Editing a nanobody against a YCII-related protein

The starting design was a nanobody of 126 residues that sat against helices and neighbouring strands of its target, a YCII-related domain-containing protein from Nocardioides.

Target sequence: MNFLLLLGGPDHHDRWDALSKDERDQAHADFIAFEKALVERGTRLAGDAVGRPETARTIHTDGTVTEGPFAESVEQLGGFILIDVPTIDDATELADLLPKRFATEIRPCLEVKLS

Starting nanobody: QVQLVESGGGLVQAGGSLRLSCAVSGRTDAIAALGWFRQAPGKEREFVAGIKTKDGSSYVADSAKGRFTISRDNAKNSVYLQMDSLKPEDTALYYCAAQLPNFIGDIARESDYAYWGQGTQVTVSS

Co-folded model of the target and the binder:
């Protein structure tokens, strides 16, 4: 099953930029531990870090375009990982390896076919 | 579940050349970059050269720039380090290593490498 992992939290990019060297090194180690465990239990399909909220553009349902993300929130998106693992419990166990400084949302994909 | 096996080390005179090979097996589809590191006796392990699997971009440490070349053979799942104009200071145990994807990864950062070979010795006599 495919699961979308959304990593972020309050003031994500500012908090990330403020990390000490030791804190950044620990986050690197946590990402490596996650990827090693994922290699053993499933497949990484895609993933990337995303830019600060002000770099976004939103096309609203009325067709207007604004700068910024489509939802006002204290929680900011910092990155995503798309994974293929057997169950949401497997996805949750893997996501628990990610840096504890981030909130991680685990969302099942519907895997819609266009035929 | 990635295995790395180095070969091609040995004894060579200063000014000579060696070609190191690294055979990569297992979940090779998961690898984002491959690199060579070296460790001389009593020194910390240091980055020598690396190559990204996505676009083939290569990076060489300043101490080896112009003398060492990294290349990859996708069909053989192998990475190579061509070492020319060797100096006694190049004497070290040379390691092949693999990075998994990392949002904030640095091809020269030792701690971003998840899998390591056992190393191959290169000795450069004066």

Residues are numbered sequentially along each chain, without an antibody numbering scheme. The binder's CDR3 loop supplied most of the interface, reaching from target Trp16 across the helical face between His28 and Val39 to strand residues such as Arg44, Ala49 and Ile81. At one edge, binder Arg27 in CDR1 hydrogen-bonded to the backbone of target Val39 and Gly42, and binder Gln1 touched target Glu40.

All structures and outcomes here were computed, and none was tested by experiment. Each candidate carried one edit to the template, the best design up to that point, and was compared with it.

The first candidate carried P101R. Binder Pro101, in CDR3, had rested against target Glu35 and Arg44. Due to this edit, the predicted interaction was severely undermined, and the template was kept. The candidate could not be placed reliably on the target. Arginine might have paired with Glu35, but it also brought positive charge toward Arg44 and removed a ring that restrains the backbone, and either could have been costly.

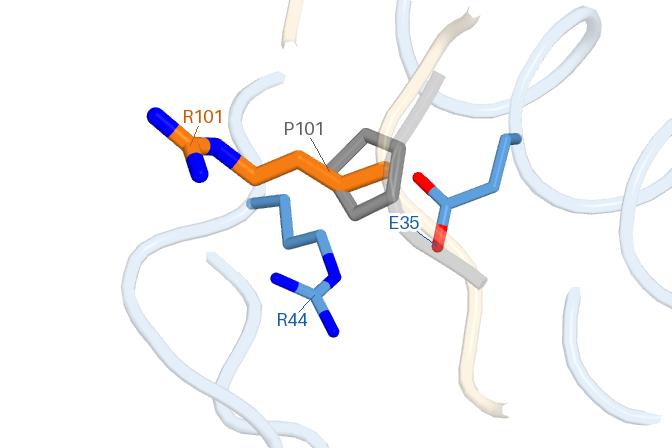
P101R beside target Glu35 and Arg44, with the old side chain in gray, the new one in orange and target residues in blue. These views use one predicted model apiece and draw its polar contacts as dashes; the text counts only contacts that most of the models share.

The next edit was Y115L, at the end of CDR3, where the tyrosine had lain against target Lys36. With Y115L, the predicted affinity for the target fell sharply, and the edit was dropped. No dependable binding arrangement emerged. A flat aromatic ring can support the long side chain of a lysine, and the shorter, branched leucine may have been a poor substitute.

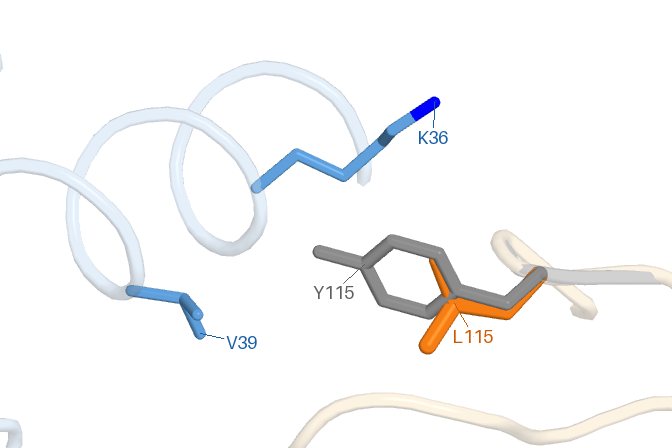
Y115L laid onto the earlier design's pose, with target Lys36 and Val39.

The edit I104F lay in CDR3, where the isoleucine had touched target Trp16, His28 and Phe31. Predicted affinity improved, and this candidate became the template. Phe104 met Trp16 and Phe31 but no longer held steadily to His28, while binder Tyr115 lost its contact with target Lys36. A broad ring probably suited these aromatic neighbours better than isoleucine had.

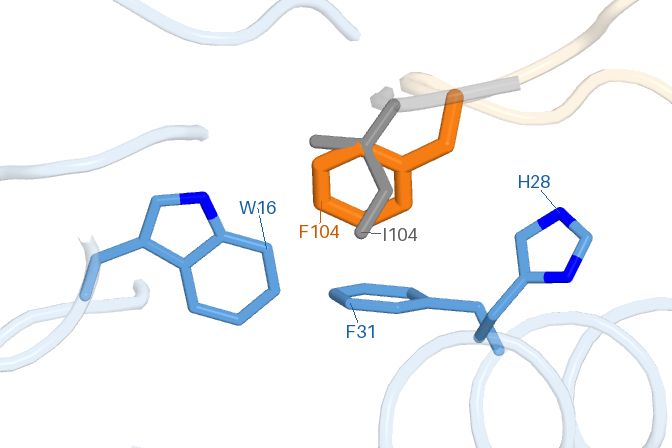
I104F among target Trp16, His28 and Phe31.

Then came N102D, also in CDR3. Asn102 had only grazed target His28, Phe31 and Ile32. The outcome for predicted engagement of the target was a large loss, so asparagine stayed. Asp102 brushed His28 and Ile32, and binder Tyr115 returned to target Lys36. Because the two side chains are nearly the same size, charge was the likely problem: a carboxylate is costly to shield from water beside nonpolar residues such as Phe31 and Ile32.

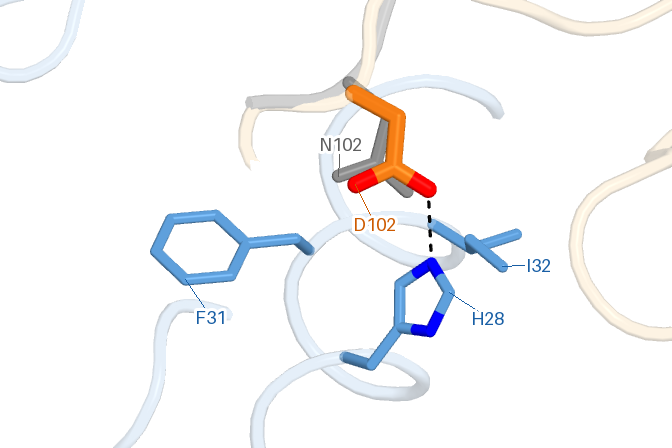
N102D near target His28, Phe31 and Ile32.

The following candidate carried L34Y in CDR1, where the leucine had made no lasting contact with the target. Under this edit, the predicted affinity hardly moved, and the template was retained. Tyr34 also stayed clear of the target, which probably explained the indifference. The hydrogen bond from binder Asp112 to target His28 disappeared without evident cost.

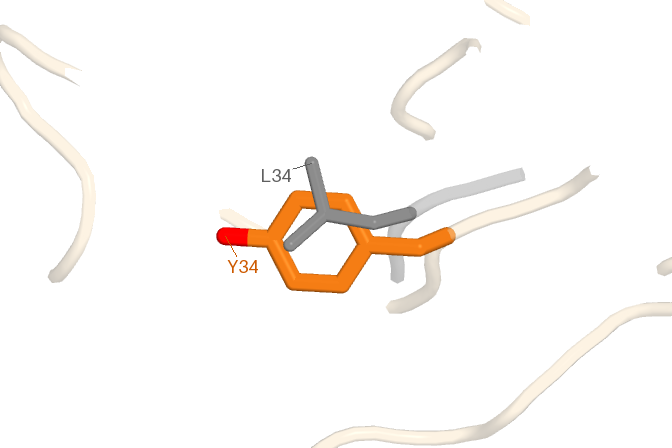
L34Y, with no target residue close enough to be drawn.

In CDR3, L100Y replaced a leucine that had nestled against target Glu35, Lys36 and Val39. Due to L100Y, the modelled interaction was greatly weakened, and the edit was discarded. The candidate's position on the target became uncertain. Leucine had probably fitted closely between the valine and the nonpolar stems of the two charged residues, a space that a long, rigid tyrosine would fill badly.

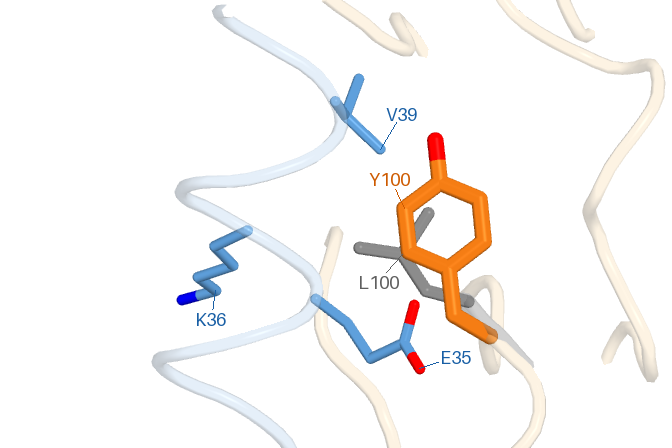
L100Y beside target Glu35, Lys36 and Val39.

Position 115 was edited again with Y115R. In the current template, the tyrosine made only glancing contact with target Lys36, Val39 and Glu40. With arginine there, the predicted affinity fell steeply, and the template stood. No trustworthy complex was obtained. Such light contacts did not explain so large a loss, but since leucine had also fared badly, the ring may have helped to hold the base of CDR3 in shape.

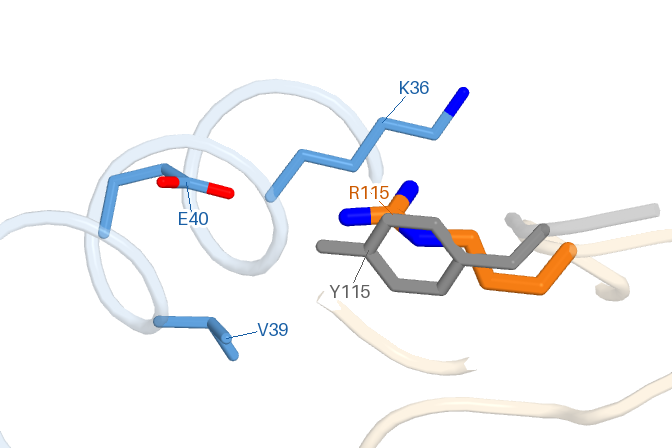
Y115R near target Lys36, Val39 and Glu40.

The edit P101L replaced the proline, which by now leaned on target Arg44. Predicted affinity worsened greatly, and proline was kept. Leu101 still reached Arg44, but the adjacent binder Leu100 lost target Val39. With both a charged and a nonpolar replacement faring poorly, the likely common cause was the loss of proline's compact, constrained shape, which may have positioned its neighbour.

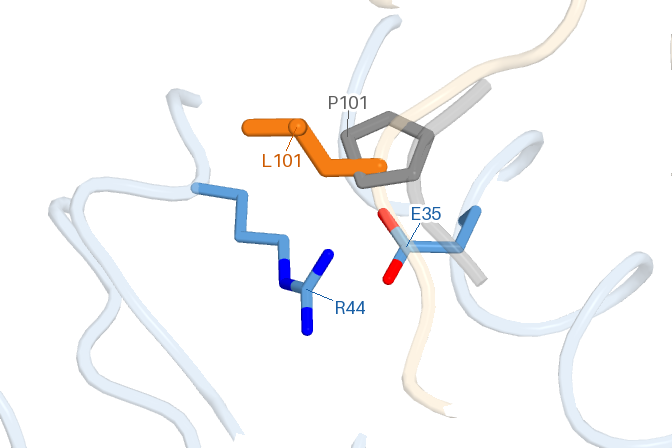
P101L beside target Glu35 and Arg44.

Further along CDR3, S111A removed the hydroxyl from a serine that had lightly brushed target His28 and Ile32. The outcome for predicted engagement was an improvement, and the candidate became the template, now carrying I104F and S111A. Ala111 just reached Ile32. Binder Tyr115 regained target Lys36, while binder Asp112 lost its hydrogen bond to target His28. These mixed changes gave no clear explanation, although alanine may have suited the edge of a nonpolar patch or favored the local loop shape.

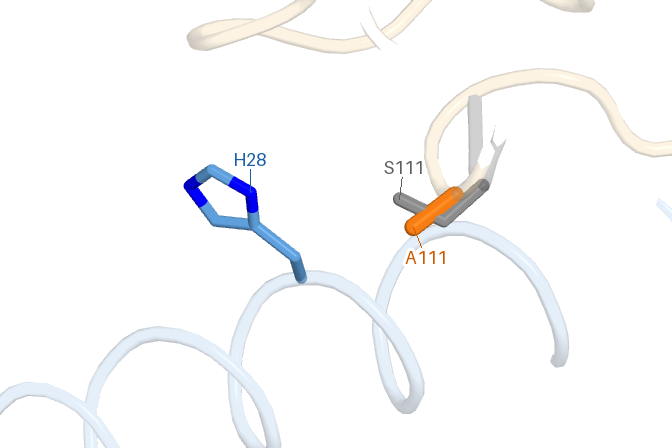
S111A near target His28.

The next candidate carried L100F, replacing the leucine that lay against target Glu35, Lys36 and Val39. Under this edit, the predicted affinity moved far downward, and leucine stayed. Phe100 kept Glu35 and Lys36 but missed Val39. Elsewhere, binder Phe103 gained contact with target Gly79, and binder Arg109 with target His28, without making up the loss. Since phenylalanine lacks tyrosine's hydroxyl, the ring itself appeared to be the poor fit.

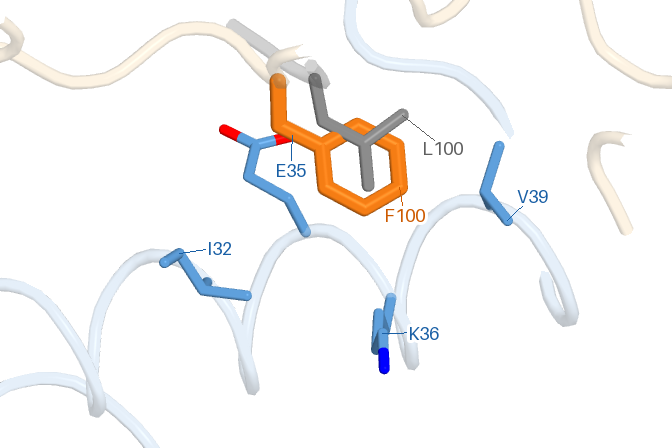
L100F among target Ile32, Glu35, Lys36 and Val39.

The edit N102E lengthened the side chain at a position where asparagine still only skimmed target His28, Phe31 and Ile32. Due to N102E, the predicted interaction was badly undermined, and the template was unchanged. The candidate found no well-defined seat on the target. As with aspartate, a negative charge was probably unwelcome beside nonpolar residues, and nearby target Glu35 may have added repulsion.

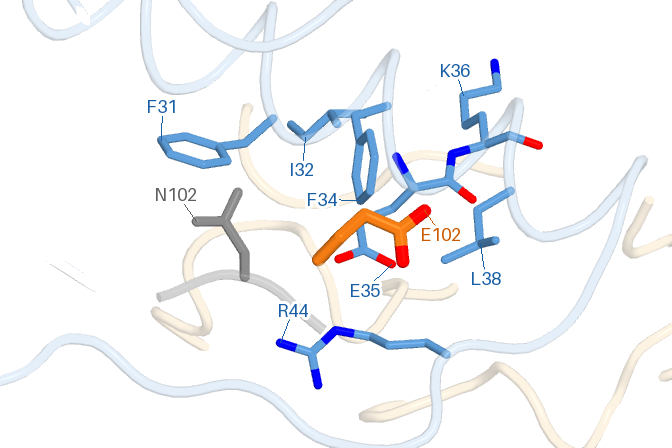
N102E laid onto the earlier design's pose, with target residues including Phe31, Ile32 and Glu35.

Late in CDR3, A114E replaced an alanine that had sat against target Lys36. With this edit, the predicted affinity dropped a long way, so alanine remained. The complex could not be modelled with any certainty. Glutamate and lysine can form a salt bridge, but only with room and suitable geometry, and the close approach of alanine suggested that there was little space for a longer side chain.

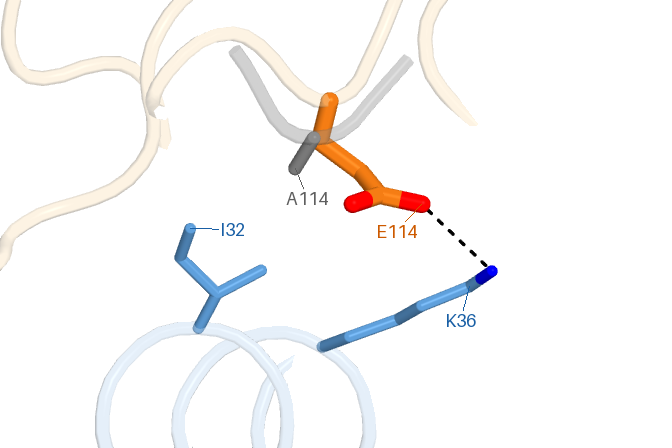
A114E near target Ile32 and Lys36.

The candidate with A108L enlarged a CDR3 residue that had no persistent contact with the target. Predicted affinity was roughly maintained, and the edit was not carried forward. Leu108 made no stable contact either. The added nonpolar surface presumably brought no benefit because it had nothing on the target to cover.

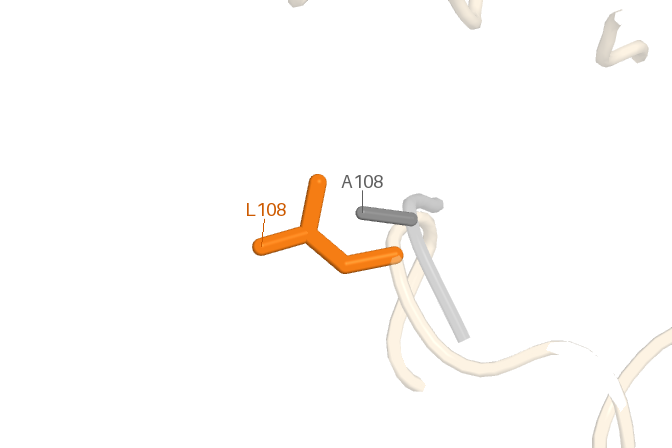
A108L, with no target residue within drawing distance.

Position 102 was then edited with N102I, again replacing the asparagine that lay loosely by target His28, Phe31 and Ile32. The outcome for predicted engagement was a gain, and N102I joined I104F and S111A in the template. Ile102 settled against Phe31 and Ile32. Binder Phe104 shifted away from target His28 and Phe31 toward Ala49, and binder Asp112 recovered its hydrogen bond to His28. Isoleucine probably covered a nonpolar patch that asparagine had left underused, consistent with the poor showing of both acidic residues.

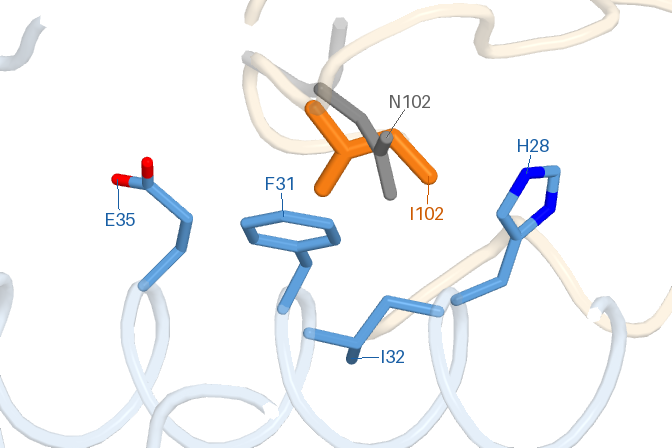
N102I among target His28, Phe31, Ile32 and Glu35.

The edit L100G removed the side chain that had touched target Glu35, Lys36 and Val39. Under L100G, the predicted affinity moved steeply downward, and the template was kept. No reliable placement was found. Glycine would have left the patch uncovered and loosened the loop, which suggested that leucine contributed more than simply staying out of the way.

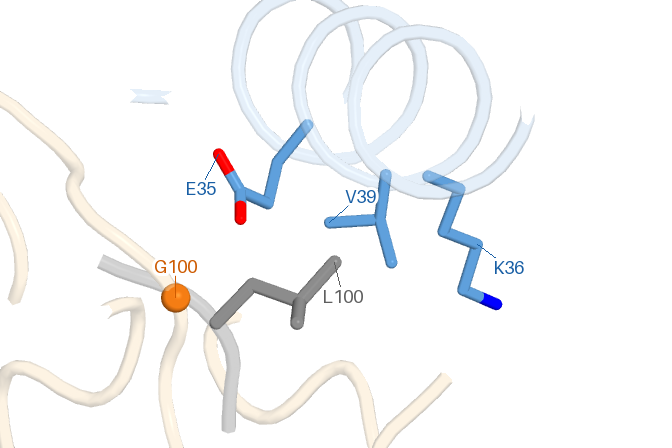
L100G beside target Glu35, Lys36 and Val39.

Another candidate carried L100K, again in place of the leucine against target Glu35, Lys36 and Val39. Due to this edit, the predicted interaction was much weakened, and leucine was retained. The binding arrangement was again unresolved. Lysine offered a possible partner for Glu35, but it put a like charge beside Lys36. Taken together, the replacements suggested that this site needed a branched, nonpolar side chain of about leucine's size.

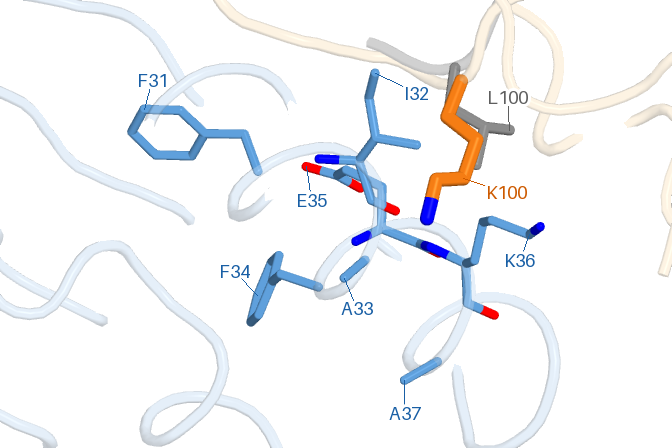
L100K laid onto the earlier design's pose, with target residues including Ile32, Glu35 and Lys36.

The best design overall carried N102I, I104F and S111A. It was predicted to bind far better than the starting design, and its interface was modelled with confidence.

Final nanobody: QVQLVESGGGLVQAGGSLRLSCAVSGRTDAIAALGWFRQAPGKEREFVAGIKTKDGSSYVADSAKGRFTISRDNAKNSVYLQMDSLKPEDTALYYCAAQLPIFFGDIAREADYAYWGQGTQVTVSS

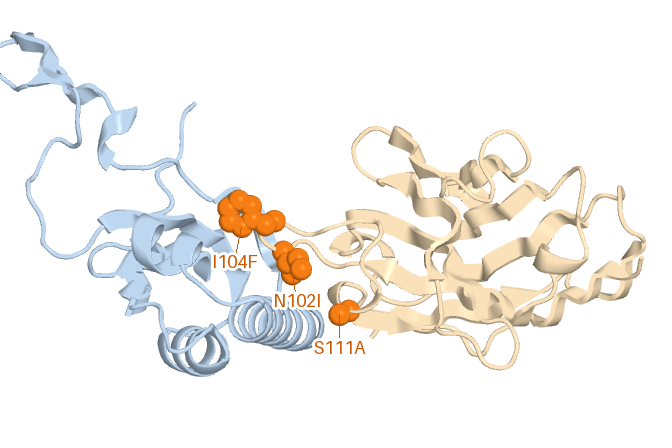
The whole final complex, with the target in pale blue, the binder in pale orange and the side chains that differ from the start as orange spheres.

The predictions favored a nonpolar CDR3 core closely matched to the target's shape. Binder Leu100 covered target Glu35, Lys36 and Val39, with Pro101 against target Arg44. Binder Ile102 met target Phe31 and Ile32, binder Phe103 lay against target Phe31, Asp48, Ala49 and Ile81, and binder Phe104 met target Trp16 and Ala49. Around target Lys36, the preferred binder residues were a small Ala114, whose backbone hydrogen-bonded to the lysine, and an aromatic Tyr115. Alanine was favored over serine at binder position 111.

Polar contacts lined the rim. Binder Arg109 formed a salt bridge with target Asp25 and, like binder Asp112, hydrogen-bonded to target His28. Binder Arg27 and Gln1 held the stretch from target Val39 to Gly42. These residues, like Phe103, were never edited, so their individual worth remained untested.

The predictions disfavored every new charge tried, at binder positions 100, 101, 102, 114 and 115, even where an opposite charge lay nearby. They also disfavored aromatic rings or glycine at 100 and the loss of Pro101 or Tyr115, while added bulk at 34 or 108 gained nothing. What they favored was extending nonpolar contact around target Trp16, Phe31 and Ile32 while preserving the close fit at Lys36 and Val39.